Biochemist: The target is a HEPN domain-containing protein from Burkholderia: MSPLDFIEVARLLAASQNSEAAMRSAVSRAYYGALHNCNECVPKDFAPKAEEFVDASSHRAIIDAMERWGRQLVPRRTEAQQAARLISKLKRLRVQADYKVTTEWDVDASACIATAEKIVQLTTDASGKYCSRENG

The starting design is a 71-residue minibinder: NRPIELLRRVIAYDLREIVFYRKLVDKLRNSDDDDENREEKIEEAEDQIRDLILSVRAIREVLRRLEREAQ

How does it sit?

Structural biologist: Two binder helices lie against the target. On the first, L6, L7 and V10 cover a patch around target V9, Y13 reaches target H36, and D14 pairs with target R29. On the second, I59 meets target V9 and L13, while Q48, D51 and S55 face a polar region around target R29 and R94. All the structures and outcomes we discuss are computational estimates, and none has been measured.

Biochemist: Call the best design so far the parent. What about P3F+Q48S+E61Q? Binder P3 grazes target L12, Q48 hydrogen-bonds to target Y32 and R94, and E61 has no lasting contact.

Structural biologist: It ranks about level, so the parent stays. F3 rests on target L12 and Q61 brushes target Q17, but the short S48 loses both hydrogen bonds. Gains and losses may cancel.

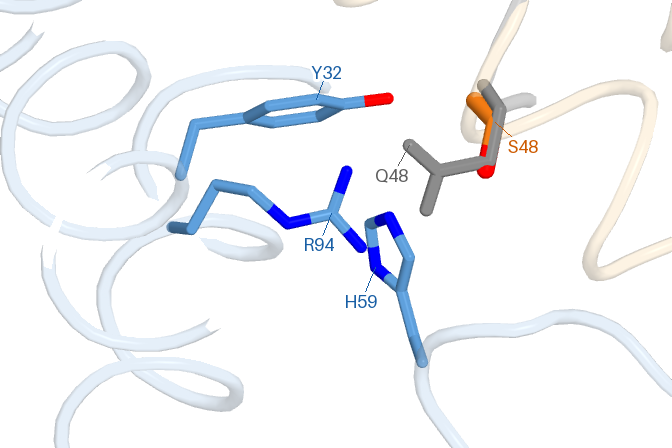
Q48S beside target Y32, H59 and R94, with the old side chain gray, the new one orange and target residues blue. These views use one predicted model apiece and draw its polar contacts as dashes; only those that persist from model to model count as bonds in the text.

Biochemist: And Y13R+E40G+D51R? Besides hydrogen-bonding to target H36, Y13 lies against target F6 and Y32. E40 has no steady partner, and D51 pairs with target R94 near target D98.

Structural biologist: This variant is predicted to destabilize the complex and is dropped. R51 forms a salt bridge with target D98, but R13 keeps only target F6, and binder V10 and I59 lose some packing. Losing the aromatic ring may matter, though that mutation is not isolated.

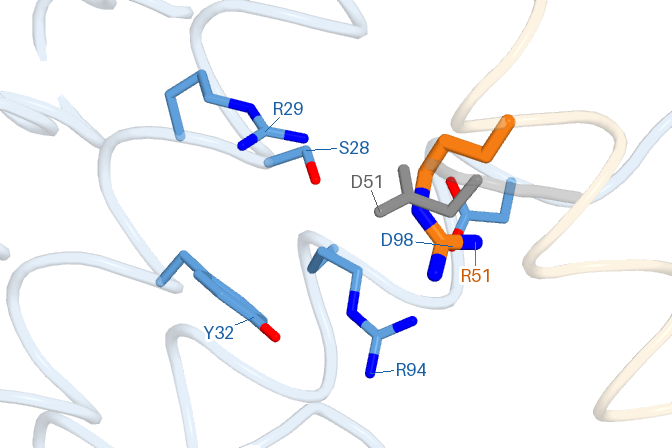
D51R among target R29, R94 and D98.

Biochemist: L6H replaces a leucine lying across target D5, E8 and V9. What happens?

Structural biologist: Expected affinity hardly moves, and leucine stays. H6 hydrogen-bonds to target D5 and still touches target E8, perhaps offsetting the lost nonpolar contact.

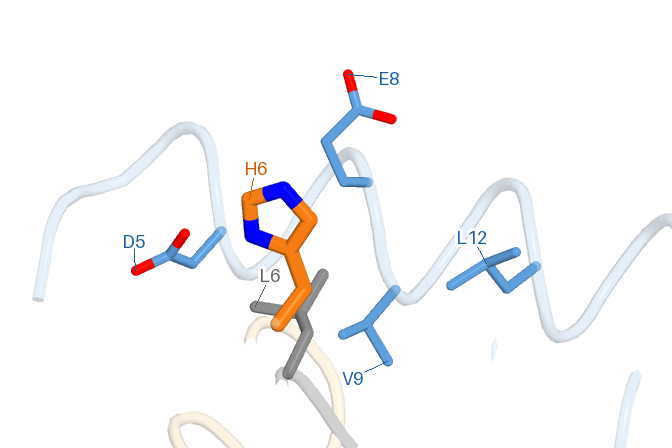
L6H with target D5, E8 and V9.

Biochemist: What about D51S, removing the charge that pairs with target R94?

Structural biologist: The calculation is indifferent, so it is not kept. S51 hydrogen-bonds to target S28 and D98. Those bonds, and relief from the neighboring negative charge, plausibly compensate for the salt bridge.

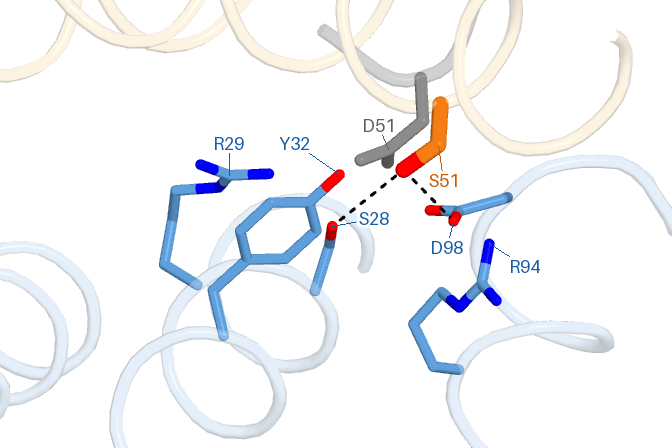
D51S with target S28, R94 and D98.

Biochemist: R2H+K41H+D51E lengthens that acid. It also replaces R2, paired with target E8, and K41, which skims target D55 and A56.

Structural biologist: It ranks alongside the parent, which stays. H2 loses the salt bridge, and H41 grazes target S57. E51 contacts target S28 and pairs with target R29, but still lies against the like-charged target D98.

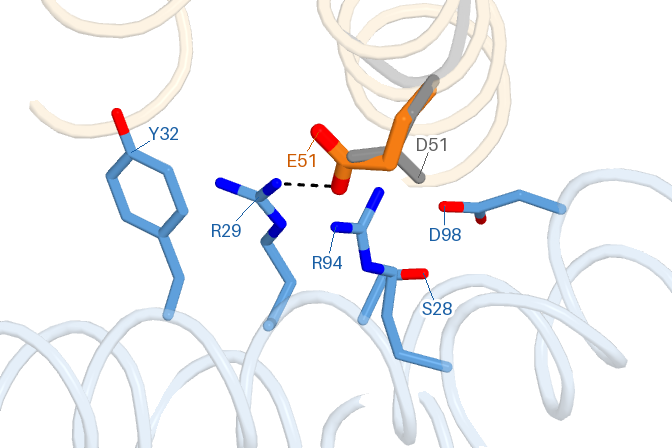
D51E with target S28, R29 and D98.

Biochemist: How does L6F+Y13D+L52M fare? It changes the leucine on target V9, the tyrosine on target F6, and a leucine just reaching target R29 and Y32.

Structural biologist: It is strongly disfavored by the calculation and discarded. No reliable bound arrangement emerges, so contacts cannot explain why. Trading an aromatic ring for a short acid beside a nonpolar surface is one suspect, but the other mutations could contribute.

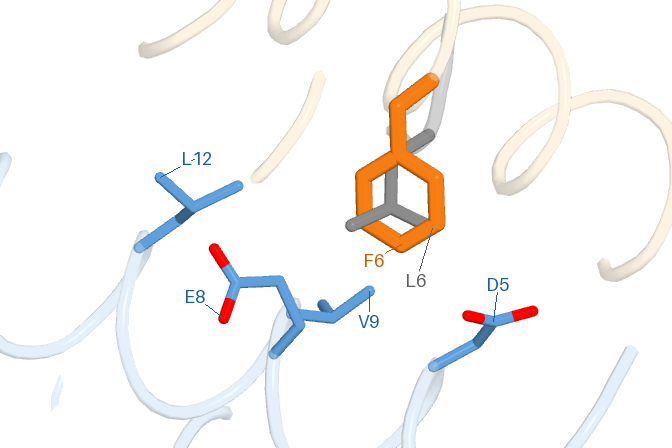
L6F with target D5, E8, V9 and L12.

Biochemist: And R2L+R9N+L54I? The arginines pair with target E8 and D5 respectively, and L54 brushes target S25.

Structural biologist: Predicted stability is about the same, and nothing is adopted. Both salt bridges disappear, while I54 still brushes target S25. Those charge pairs seem to contribute little here.

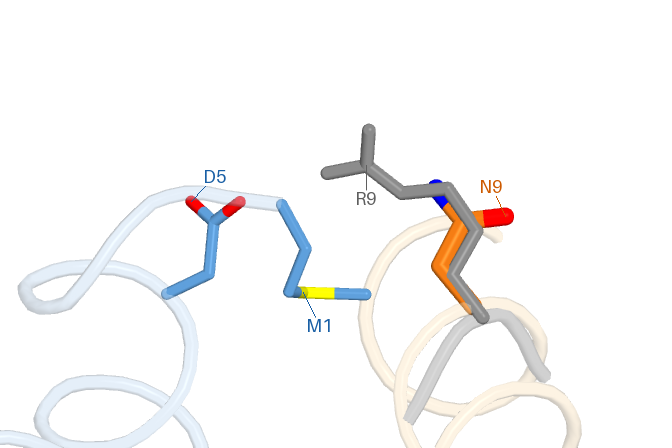
R9N beside target M1 and D5.

Biochemist: K27F changes a lysine with no stable target contact.

Structural biologist: The ranking barely shifts, so lysine remains. The ring finds no partner either, which probably explains it.

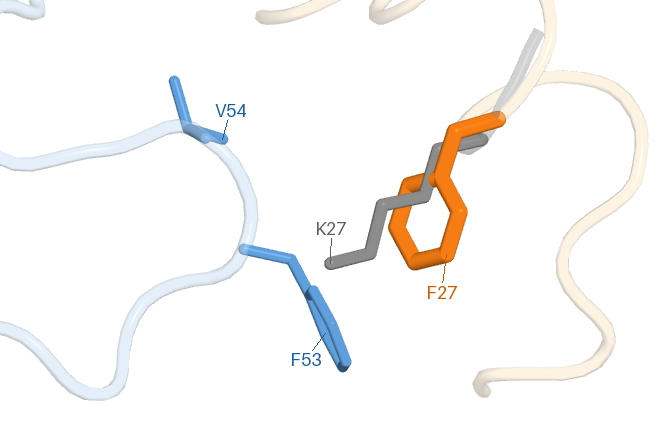
K27F with target F53 and V54.

Biochemist: What about Y13S+D51E, changing the residues that meet target H36 and R94?

Structural biologist: That is expected to reduce affinity and is set aside. S13 only grazes target M1, binder V10 loses target F6, and E51 hydrogen-bonds to target S28. Every variant replacing Y13 has ranked worse, suggesting that its ring and hydroxyl anchor this region.

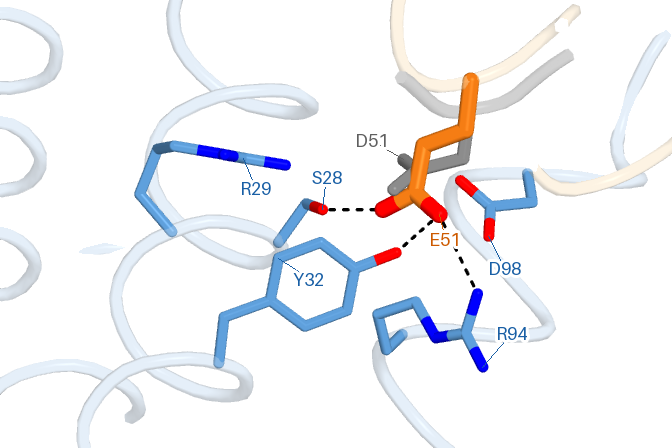
D51E among target S28, R94 and D98.

Biochemist: K41A+S55A removes a light touch on target D55 and A56, and a hydrogen bond to target R29.

Structural biologist: It roughly ties in the ranking, leaving the parent in place. A55 leans on target R29, so packing can apparently substitute for the hydrogen bond, although new polar contacts elsewhere may help.

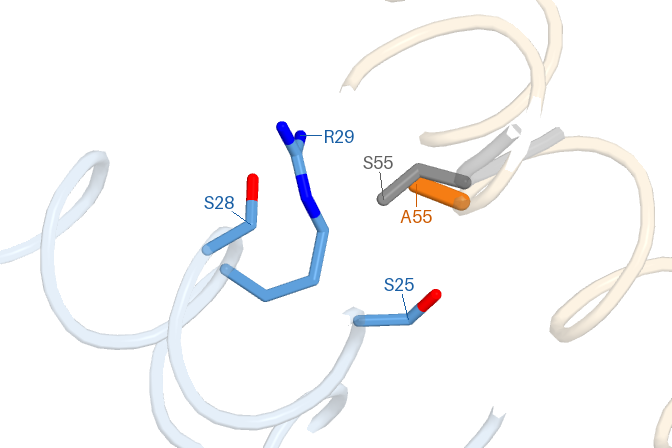
S55A with target S25, S28 and R29.

Biochemist: And R2Y alone, at the salt bridge to target E8?

Structural biologist: No real change is predicted, and it is not retained. Y2 merely skims target D5, again suggesting that bridge is dispensable.

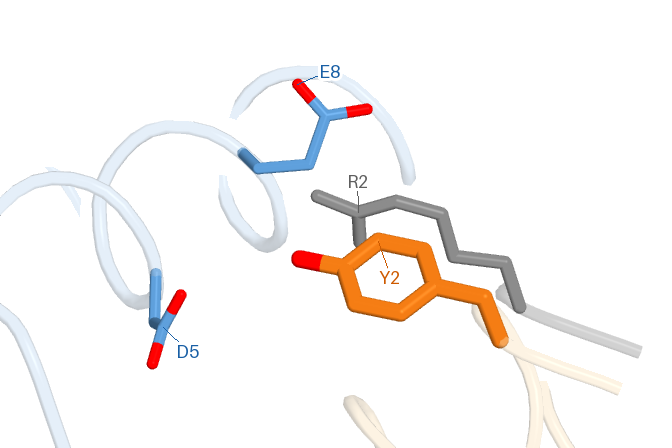
R2Y beside target D5 and E8.

Biochemist: L24A shortens a first-helix leucine that just reaches V54 in a target loop.

Structural biologist: It is predicted to stabilize the complex and becomes the parent. A24 only brushes target A56, so the contacts offer little explanation. A smaller side chain might accommodate the loop more easily.

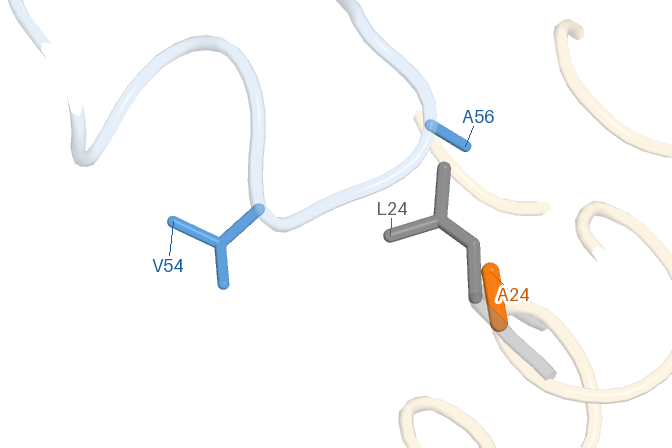
L24A near target V54 and A56.

Biochemist: What about R9K+D51E? In this parent, R9 grazes target M1 and D5, while D51 bonds to target S28 and R29, close to target D98.

Structural biologist: The calculation favors it, and both mutations carry forward. K9 rests on target M1 and pairs with target D5. E51 keeps aspartate's bonds and adds packing against target S28, R94 and D98. Its reach may help, but earlier variants containing D51E did not rank better, so neither mutation earns sole credit.

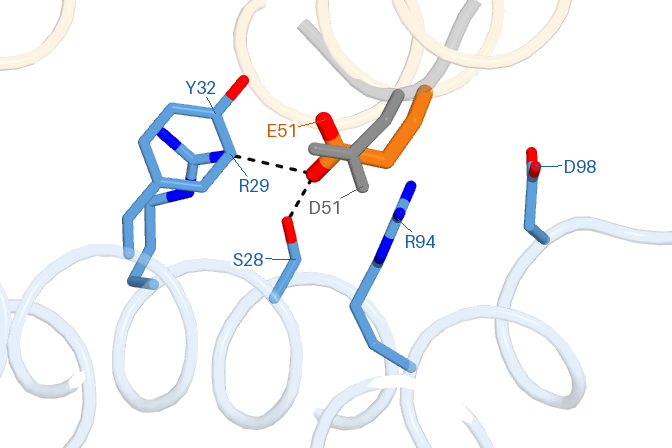
D51E with target S28, R29, R94 and D98.

Biochemist: In E43I+E44Q, the first glutamate has no regular partner and the second pairs with target R60.

Structural biologist: Expected affinity is similar, so the parent stands. I43 makes no lasting contact and Q44 hardly reaches target R60, implying that this bridge adds little.

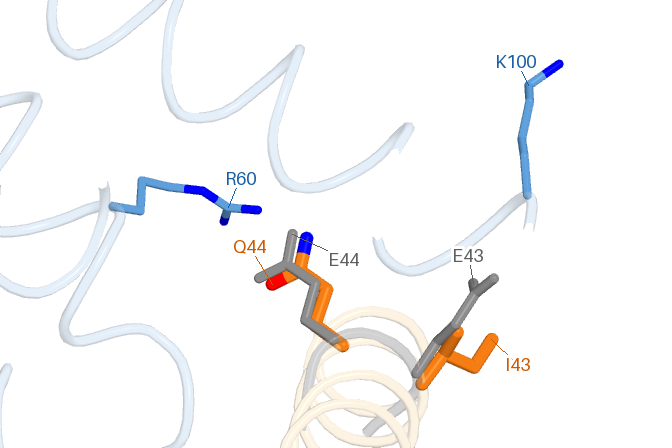
E43I+E44Q with target R60 and K100.

Biochemist: And K41R+S55V+E69A? Binder K41 now pairs with target D55, binder S55 hydrogen-bonds to target S25 and R29, and E69 has no steady contact.

Structural biologist: This is expected to enhance affinity and becomes the parent. R41 keeps the bridge, V55 nestles against target S25 and R29, and A69 remains unengaged. Binder F20 and Y21 gain contact with target D55, though some packing elsewhere is lost. Valine may suit the nonpolar stretch of the target arginine, but its contribution is not isolated.

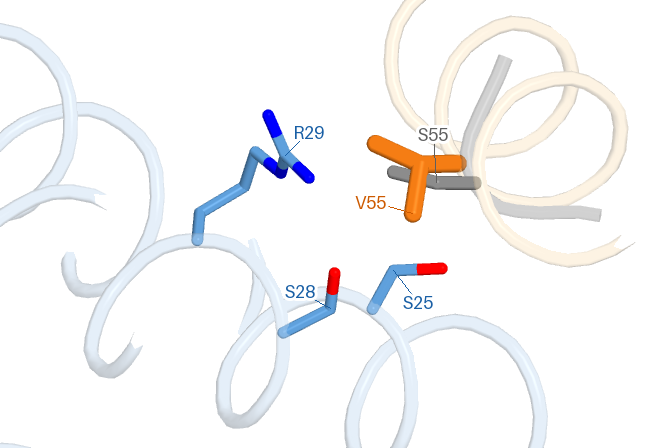
S55V beside target S25, S28 and R29.

Biochemist: What of L6V+K9R+E36P? L6 covers target D5, E8 and V9, K9 meets target M1 and D5, and E36 sits in a binder loop without a target partner.

Structural biologist: It ranks much the same and is not adopted. V6 loses target V9, R9 keeps the bridge to target D5, and P36 stays unengaged. Either positive residue seems acceptable at position 9.

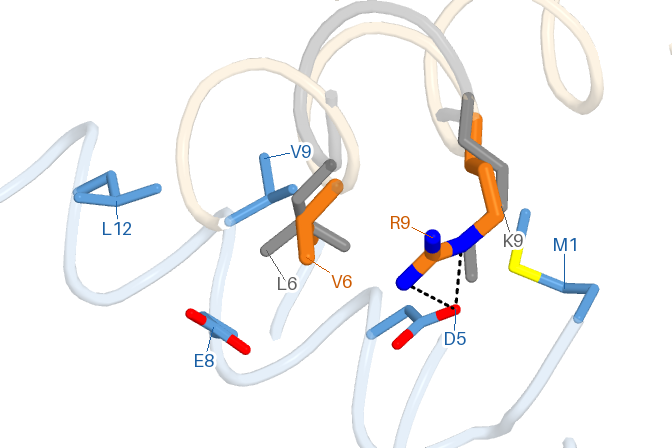
L6V+K9R with target M1, D5, E8 and V9.

Biochemist: And K27R+A45S? K27 has no settled contact, and A45 grazes target A56.

Structural biologist: The calculation has no clear preference, so the parent stays. R27 and S45 hydrogen-bond to the target backbone at V54 and A56 respectively. Binder F20 and Q48 lose contacts, possibly offsetting that.

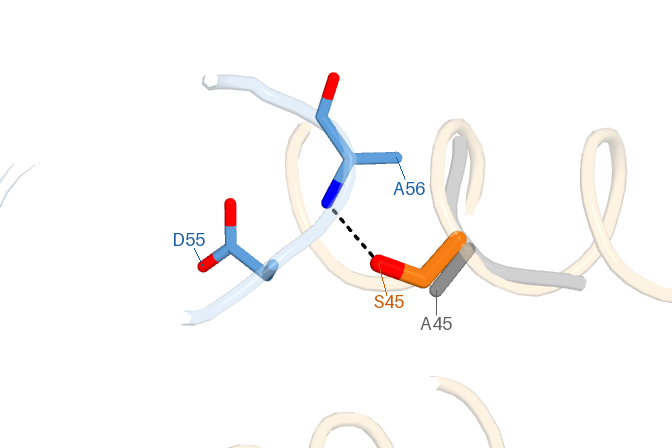
A45S beside target D55 and A56.

Biochemist: Which design is best overall?

Structural biologist: The one carrying R9K+L24A+K41R+D51E+S55V+E69A, which ranks far better than the start and has a confidently predicted interface: NRPIELLRKVIAYDLREIVFYRKAVDKLRNSDDDDENREERIEEAEDQIRELILVVRAIREVLRRLERAAQ

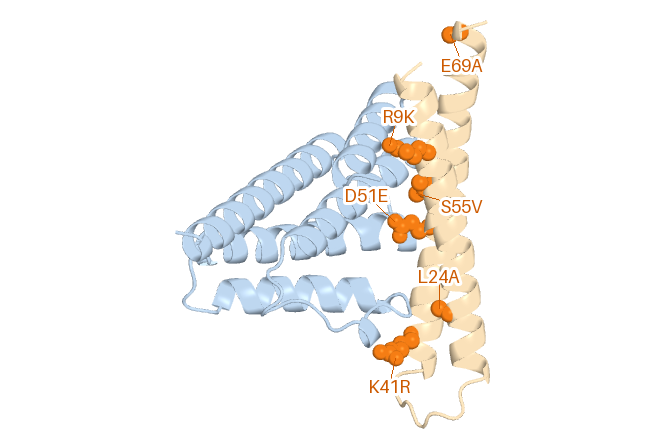
The final complex, with the target pale blue, the binder pale orange and side chains that differ from the start as orange spheres.

Biochemist: So what does this target want from a binder?

Structural biologist: The predictions favor nonpolar binder residues at 7, 10 and 59 over the patch formed by target F6, V9, L12 and L13, with D14 facing target R29, although these positions were never varied. They favor keeping tyrosine at 13, while position 6 tolerates histidine or valine.

Near the target's V54 loop, alanine at binder 24 is preferred to leucine, and the best design places aromatic residues at 20 and 21 and a positive charge at 41. Glutamate at 51 and valine at 55 suit the region around target R29, and lysine at 9 suits target D5, each as part of a favored combination.

The predictions argue against replacing Y13 with small polar or charged residues, and against relying on salt bridges from positions 2 and 44, or on extra hydrogen bonds alone, to improve the ranking.